# Antibody substitutions against a ParE-like toxin

The target is the ParE-like toxin of a type II ParDE toxin-antitoxin system from Anaeroplasma: MIYSYELTDLVIKDIDDTLNYISNKLCNKKAAIDLMNNIEACINNICAFPLSYSNCNYYLIKDDSIRHAVIKNYILVFKIYDNKIIFLRFKYSKQNKIL

We start from this antibody Fv, numbered sequentially along each chain: VH: QVQLVQSGAEVKKPGSSVKVSCKASGGTFDRAVFGWVRQAPGQGLEWVGSVRALIDYANYARKFQGRVTITADKSSNIAYMELTSLRFEDTAVYYCARLRRYRSSDYSDDDEDNTEVWGQGTTVTVSS VL: QSALTQPPSASGSPGQSVTISCTGTYNDIGYYNQVSWYQQHAGKVPKLMIFEVSKRPSGVPDRFSGSKSGNTASLTVSGLQAEDEADYYCSSRKPLSGAGVFGGGTKLTVL

Backbone model:
């Protein structure tokens, strides 16, 4: 079963702020574009295989429906519902090297 | 209010190029996504491509890949579409649109960034 | 040569309901909730009637409704009125990149 998805206003803001920082503050437009494409590919894979991703304790509350994916130095946090996936946060990860 | 004003009509010969401008006023240009849509006489709407202004990243419909360039100039608040190697079939009205951002279920019409706005269209005629 | 398939025409009498279908692939329709519907009267700029499958912009009457099932999106116009006679287009796009497609359009005739 492949899920549809929604992006919250907060995750959209997280992604935009990250892309703006990389592209305009760090002056690395190519890295920002590459990251955007990686996020879209990751969203597609999450919608196909959401249970292949690890549980996420980002909210400090155990909830088996909340998971995360690692994208380079960032995590994408999402919640699984019966018929859709809701993307919650996109955050810099201090432990990006455990990939 | 967000407004999009496009450049004037163009008459072009086959094999030449056209560059259509789309000046945005109001709203937040840097976070906008601008779409380009054309409509040939008596035909339907056709997606040409889009640009995400924040990072000046464009995506093109496969039909136009290699002939179209879409850009966004944040310093002037103008989006551009350039189509090269013009053919008779490229005769159309070309629209720019400032697209609504994707959101979950929470939106407000009071936020200028949550409205979709279309330019008036630019007629491009390709004739010899 | 649209990526999304719509019937070329639809018709109904005033007061009736009409449903217009829009069929794509999983990658175009089924995958994400970024389906829009546009109304275009002759000689006019297209008007957004439905976004995100089923949401209406301010000023669009609630007799316009949208839904999606699998790879097929639907626009339903209930309580059909003469001014609803127009061309209707479905569209889908990716939310981050903005990559999009349109349907071929449906001419809705009233009466």

However plausible they look, the structures and binding effects we follow are computed, not measured.

## 1. Light-chain Tyr31Arg and Leu96Gly

Our reference is the starting design. Its light-chain Tyr31, in CDR-L1, rests against target Ile2 and Asn44. Leu96, in CDR-L3, lies on target Met36, Ile39 and Glu40, with a backbone hydrogen bond to Glu40.

The variant ranks far lower, and the model cannot place it reliably. Glycine strips away a hydrophobic side chain and arginine replaces a ring with a charge, so either could be responsible.

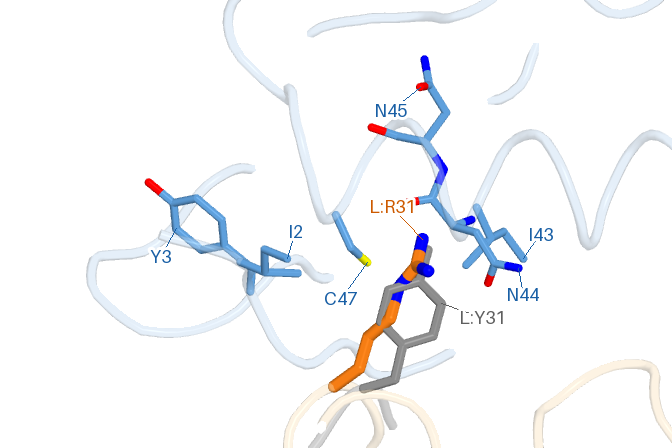
Light-chain Tyr31Arg is overlaid on the earlier pose near target Ile2 and Asn44, with the old side chain gray, the new one orange and target residues blue. Dashes in these pictures mark polar contacts in a single prediction; the text counts only contacts that most of the models share.

## 2. Heavy-chain Arg31Lys and light-chain Leu96Arg

Heavy-chain Arg31, in CDR-H1, forms salt bridges with target Asp16 and Asp17. Light-chain Leu96 covers the helical patch around target Met36.

Predicted binding is greatly reduced, with no dependable structure to inspect. Lysine preserves the charge at its position, so I suspect the arginine, which brings a charge to a largely nonpolar patch.

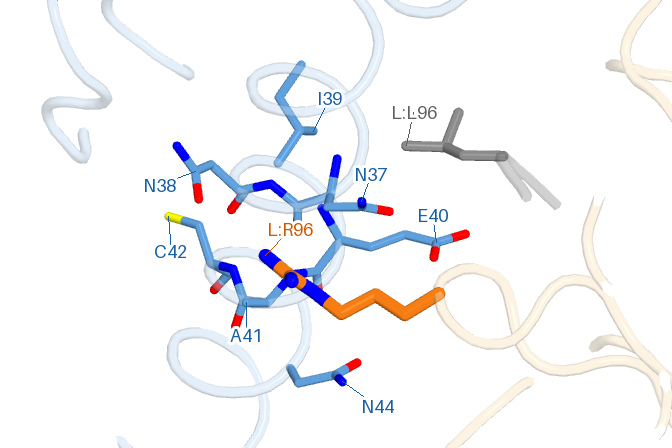
Light-chain Leu96Arg is overlaid on the earlier pose near target Ile39 and Glu40.

## 3. Heavy-chain Asp56Tyr and Ser104Val

Both sit at the margins: Asp56, in CDR-H2, grazes target Lys29, and Ser104, in CDR-H3, grazes target Glu6 and Leu7.

This variant ranks lower. Tyr56 leans on target Lys29, Val104 only skims target Leu7, and heavy-chain Arg103 stops packing against target Asp9. Removing a negative charge near the lysine may cost more than the ring provides.

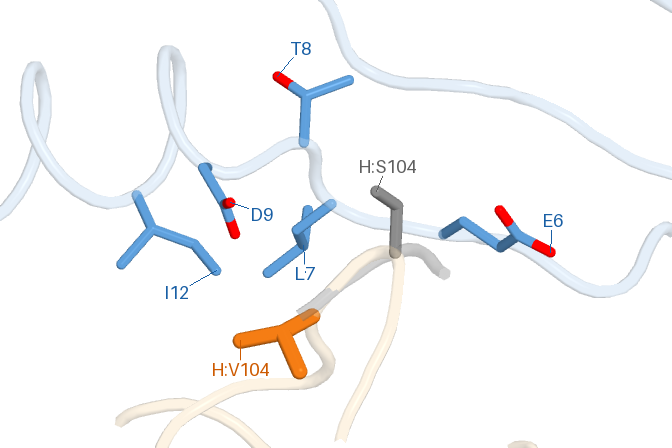
Heavy-chain Ser104Val appears beside target Glu6, Leu7 and Asp9.

## 4. Heavy-chain Asp56Pro and light-chain Lys94Arg

Heavy-chain Asp56 lies just within reach of target Lys29, while light-chain Lys94, in CDR-L3, rests on target Glu40.

The pair is predicted to diminish binding. Arg94 keeps the Glu40 contact, and Pro56 meets target Asn24. Heavy-chain Ile55, Tyr102 and Arg103 lose packing with target Ser23, Leu7 and Asp9, respectively. Proline may distort its loop, and it too removes the negative charge.

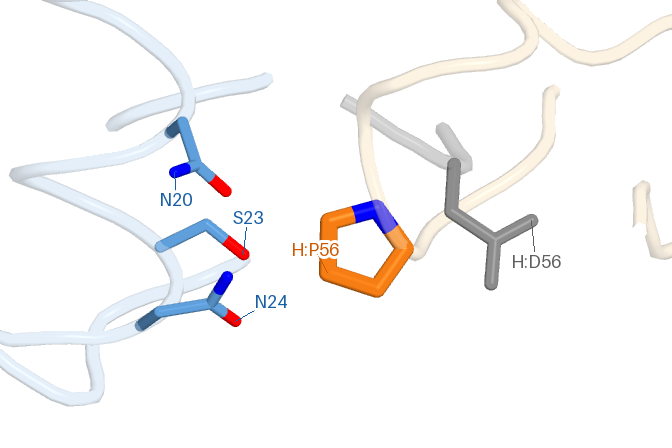
Heavy-chain Asp56Pro is shown on the new pose near target Ser23 and Asn24.

## 5. Heavy-chain Ile55Arg and Tyr102Asn

Ile55, in CDR-H2, sits against target Leu19 and Ser23. Tyr102, in CDR-H3, contacts target Glu6, Leu7 and Ile12 and hydrogen-bonds to the backbone of target Tyr5.

By the model, this variant is far less likely to bind, and its position is uncertain. Both substitutions put polar groups against hydrophobic target residues, a plausible cause that we cannot pin on either.

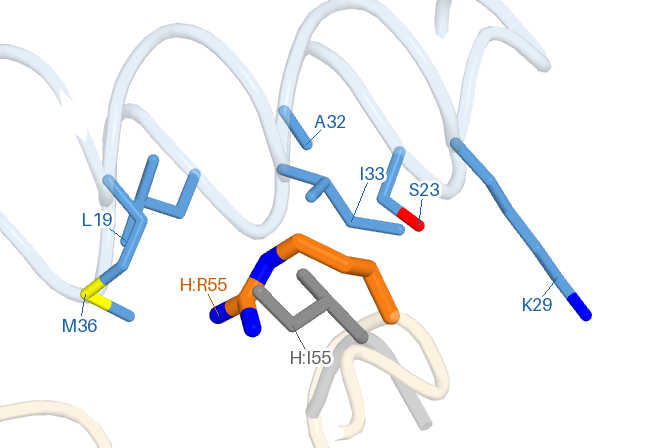
Heavy-chain Ile55Arg is drawn with target Leu19, Ser23 and Ile33.

## 6. Heavy-chain Tyr57Arg and light-chain Leu96Ile

Heavy-chain Tyr57, in CDR-H2, covers target Ile33 and Met36. Light-chain Leu96 also touches that methionine, along with target Ile39 and Glu40.

The substitutions are predicted to destabilize the complex severely, and no trustworthy pose emerges. Arginine seems poorly suited to this greasy surface, although isoleucine's different branching could also matter.

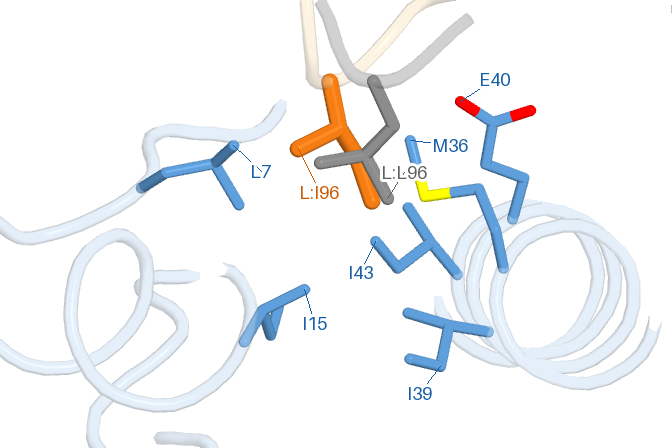
Light-chain Leu96Ile is shown among target Met36, Ile39 and Glu40.

## 7. Heavy-chain Tyr102Trp and light-chain Pro95Tyr

Both residues reach target Tyr5: heavy-chain Tyr102 bonds to its backbone while touching target Glu6, Leu7 and Ile12, and light-chain Pro95, in CDR-L3, packs against it.

Predicted binding is essentially unchanged, so we keep the reference. Trp102 lies on target Leu7, Ile12 and Ile15, while Tyr95 makes only glancing contact. Heavy-chain Arg103 takes over the Tyr5 hydrogen bond but leaves target Asp9, and heavy-chain Arg52 loses its salt bridge to target Asp16. Gains and losses may cancel.

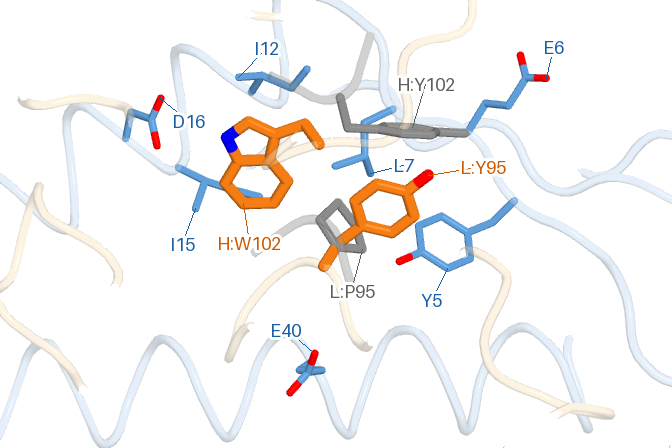
Heavy-chain Tyr102Trp and light-chain Pro95Tyr appear with target Tyr5, Leu7, Ile12 and Ile15.

## 8. Heavy-chain Tyr57Lys and light-chain Tyr31Phe

Heavy-chain Tyr57 lies over target Ile33 and Met36, and light-chain Tyr31 over target Ile2 and Asn44.

The variant ranks far lower and has no reliable placement. Phenylalanine removes only a hydroxyl, so the likelier cause is again a positive charge replacing the ring at heavy-chain position 57.

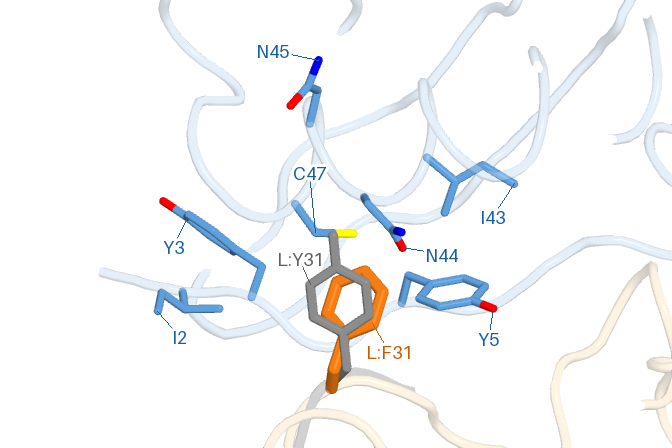
Light-chain Tyr31Phe is shown near target Ile2 and Asn44.

## 9. Light-chain Asn33Asp and Pro95Lys

Asn33, in CDR-L1, brushes target Ser4 and Tyr5, and Pro95 rests on that same tyrosine.

Predicted binding is reduced. Lys95 packs against target Tyr5 and Ile43 and hydrogen-bonds to target Asn44, while Asp33 remains peripheral. Heavy-chain Arg103 leaves target Asp9, but that also happened in variant 7 without a penalty, so the contacts offer no clear explanation.

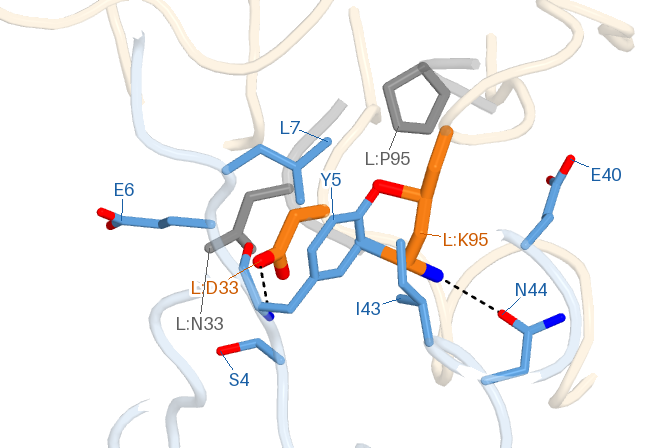
Light-chain Pro95Lys and Asn33Asp are drawn with target Tyr5, Ile43 and Asn44.

## 10. Light-chain Gly30Glu and Asn33Leu

In CDR-L1, Gly30 has no consistent contact, and Asn33 only skims target Ser4 and Tyr5.

This variant ranks far higher and becomes the reference. Leu33 nestles against target Tyr5, Asn44 and Cys47, whereas Glu30 just reaches Asn44. Light-chain Gln34 gains a hydrogen bond to the Tyr5 backbone, light-chain Ile29 meets target Ile2, and heavy-chain Arg31 packs against target Asp16. Leucine probably fills a partly nonpolar space between strand and helix.

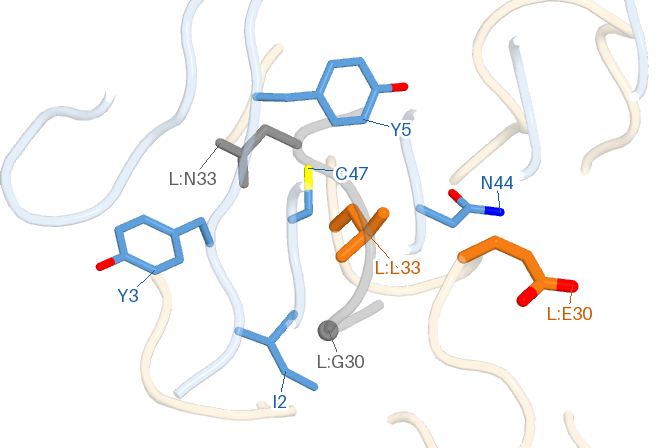
Light-chain Asn33Leu and Gly30Glu are shown on the new pose with target Tyr5, Asn44 and Cys47.

## 11. Heavy-chain Ser104Thr and light-chain Glu30Gly

In our new reference, heavy-chain Ser104 makes a backbone hydrogen bond to target Asp9, and light-chain Glu30 grazes target Asn44.

The ranking hardly moves, and the reference stays. Thr104 packs against Asp9, and Gly30 still skims Asn44. Unless threonine masks a loss, the glutamate is dispensable, which points to light-chain Leu33 as the source of the previous gain.

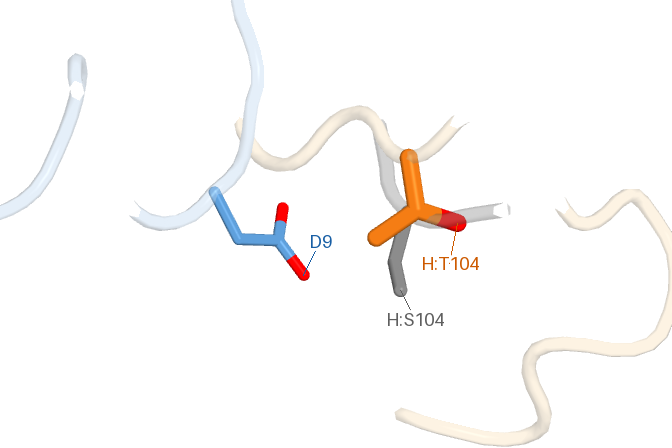
Heavy-chain Ser104Thr appears beside target Asp9.

## 12. Heavy-chain Tyr102Leu and light-chain Tyr32Phe

Heavy-chain Tyr102 now lies on target Asp9 and Ile12, while light-chain Tyr32, in CDR-L1, touches target Ile2.

The variant is about as likely to bind, by the model, and is not adopted. Leu102 only brushes Ile12, and both Phe32 and light-chain Tyr26 let go of Ile2. Light-chain Glu30 gains a hydrogen bond to target Asn44, perhaps compensating. Neither replaced tyrosine looks essential here.

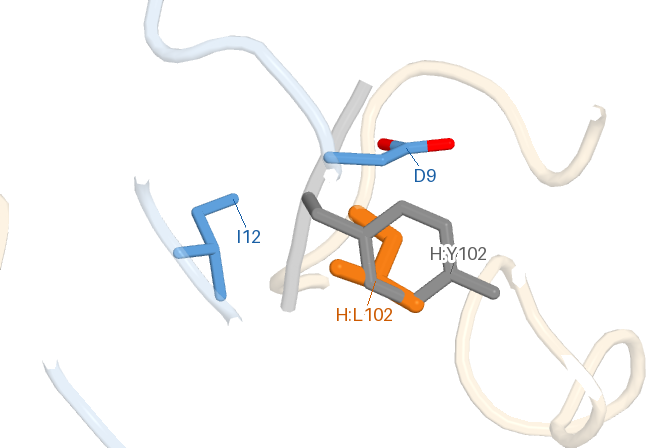
Heavy-chain Tyr102Leu is drawn with target Asp9 and Ile12.

## 13. Heavy-chain Arg101Lys and light-chain Leu96Arg

Heavy-chain Arg101, in CDR-H3, forms a salt bridge with target Asp16. Light-chain Leu96 still covers target Met36, Ile39 and Glu40.

The pair is predicted to diminish binding sharply. The antibody shifts: Lys101 keeps the salt bridge, but Arg96 abandons the patch for target Ala41, and light-chain Leu33 loses target Asn44. Heavy-chain Tyr102 and Arg103 form new hydrogen bonds, apparently too little to offset the leucine's lost packing.

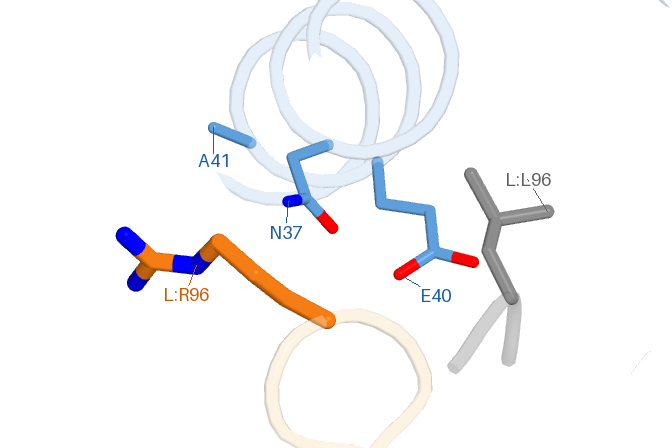
Light-chain Leu96Arg is shown on the new pose with target Glu40 and Ala41.

## 14. Heavy-chain Arg103Phe and light-chain Arg93Lys

Heavy-chain Arg103, in CDR-H3, now only skims target Leu7, Asp9 and Ile12. Light-chain Arg93, in CDR-L3, is similarly loose against target Tyr5.

Predicted binding is about the same, leaving the reference in place. Phe103 grazes target Glu6 and Leu7, and Lys93 grazes Tyr5. Such light contacts probably leave little to lose, and the slippage of some packing at target Asp16 and Ile2 seems tolerated.

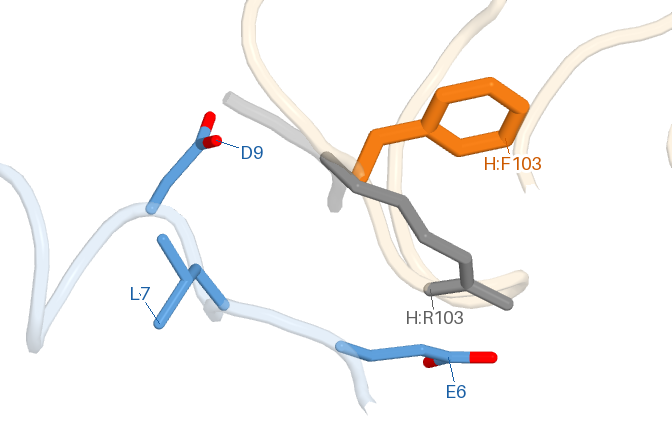
Heavy-chain Arg103Phe appears near target Glu6, Leu7 and Asp9.

## 15. Light-chain Gln34Asn and Lys94Thr

Gln34, in CDR-L1, rests on target Tyr5 and hydrogen-bonds to its backbone. Lys94 lies against target Glu40.

These substitutions are predicted to boost binding, and both enter the reference. Asn34 preserves the glutamine's interactions, Thr94 lightly touches Tyr5 and Glu40, and light-chain Leu96 now reaches target Ile43. The shorter side chains may let the loops settle closer, though we cannot divide the credit.

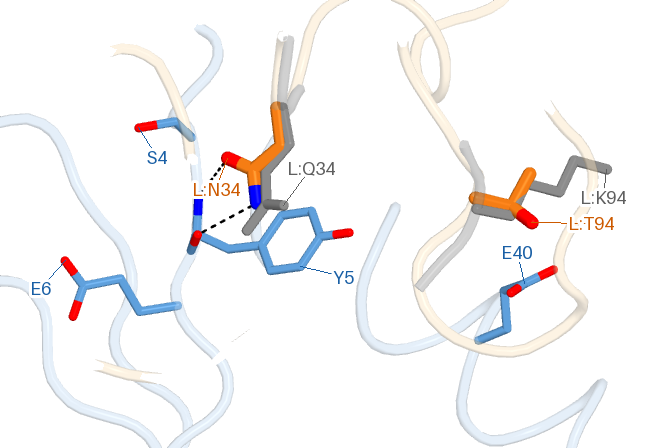
Light-chain Gln34Asn and Lys94Thr are drawn with target Tyr5 and Glu40.

## 16. Heavy-chain Arg52Tyr and light-chain Ile29Val

Heavy-chain Arg52, in CDR-H2, forms a salt bridge with target Asp16. Light-chain Ile29, in CDR-L1, touches target Ile2.

The variant ranks higher and becomes the reference. Tyr52 hydrogen-bonds to Asp16 and packs against target Leu19 and Met36, while Val29 only grazes target Asn44. Light-chain Ser97 gains contact with Met36, although heavy-chain Arg31 loses its bridge to target Asp17 and light-chain Leu96 eases off target Ile43. Tyrosine plausibly suits this boundary between acidic and hydrophobic surfaces, but valine may contribute too.

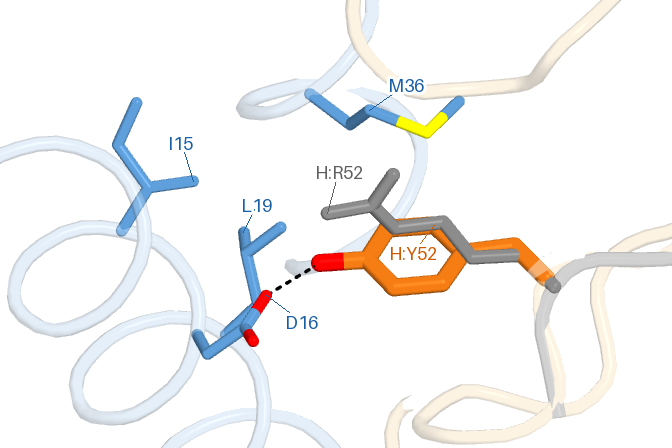
Heavy-chain Arg52Tyr is shown with target Asp16, Leu19 and Met36.

## What this target wants

Variant 16 is the best overall and ranks far above the start: VH: QVQLVQSGAEVKKPGSSVKVSCKASGGTFDRAVFGWVRQAPGQGLEWVGSVYALIDYANYARKFQGRVTITADKSSNIAYMELTSLRFEDTAVYYCARLRRYRSSDYSDDDEDNTEVWGQGTTVTVSS VL: QSALTQPPSASGSPGQSVTISCTGTYNDVEYYLNVSWYQQHAGKVPKLMIFEVSKRPSGVPDRFSGSKSGNTASLTVSGLQAEDEADYYCSSRTPLSGAGVFGGGTKLTVL

It carries heavy-chain Arg52Tyr and light-chain Ile29Val, Gly30Glu, Asn33Leu, Gln34Asn and Lys94Thr, and its interface is predicted with confidence.

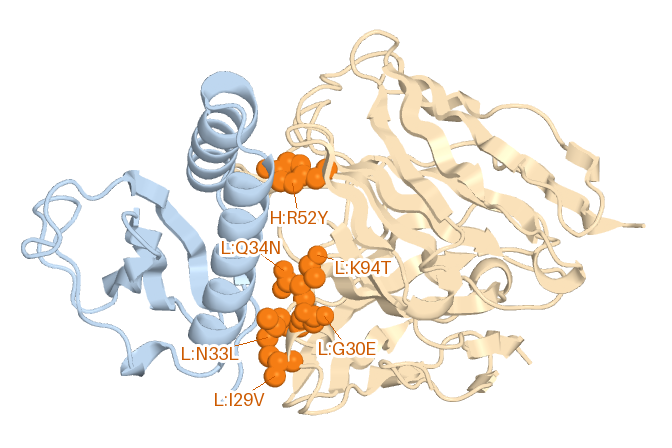
The final complex has the target in pale blue, the binder in pale orange and side chains that differ from the start as orange spheres.

The predictions favor hydrophobic cover for the target's helical face around Leu19, Ile33, Met36 and Ile39, supplied by heavy-chain Tyr52, Ile55 and Tyr57 and light-chain Leu96. Beside it, target Asp16 takes positive charges from heavy-chain Arg31 and Arg101 and a hydrogen bond from Tyr52. In the final model, target Glu40 hydrogen-bonds with light-chain Thr94, Ser97 and the Leu96 backbone.

Around target Tyr5, the predictions favor leucine at light-chain position 33, a short amide at 34 to bond with the backbone, and the original proline at 95. Heavy-chain Asp56 seems worth keeping opposite target Lys29, while heavy-chain positions 102 and 103 tolerate some other hydrophobic side chains.

Above all, the predictions argue against positive charges at heavy-chain positions 55 and 57 and against replacing light-chain Leu96. Every variant with such a substitution ranks far lower, although none tests one alone.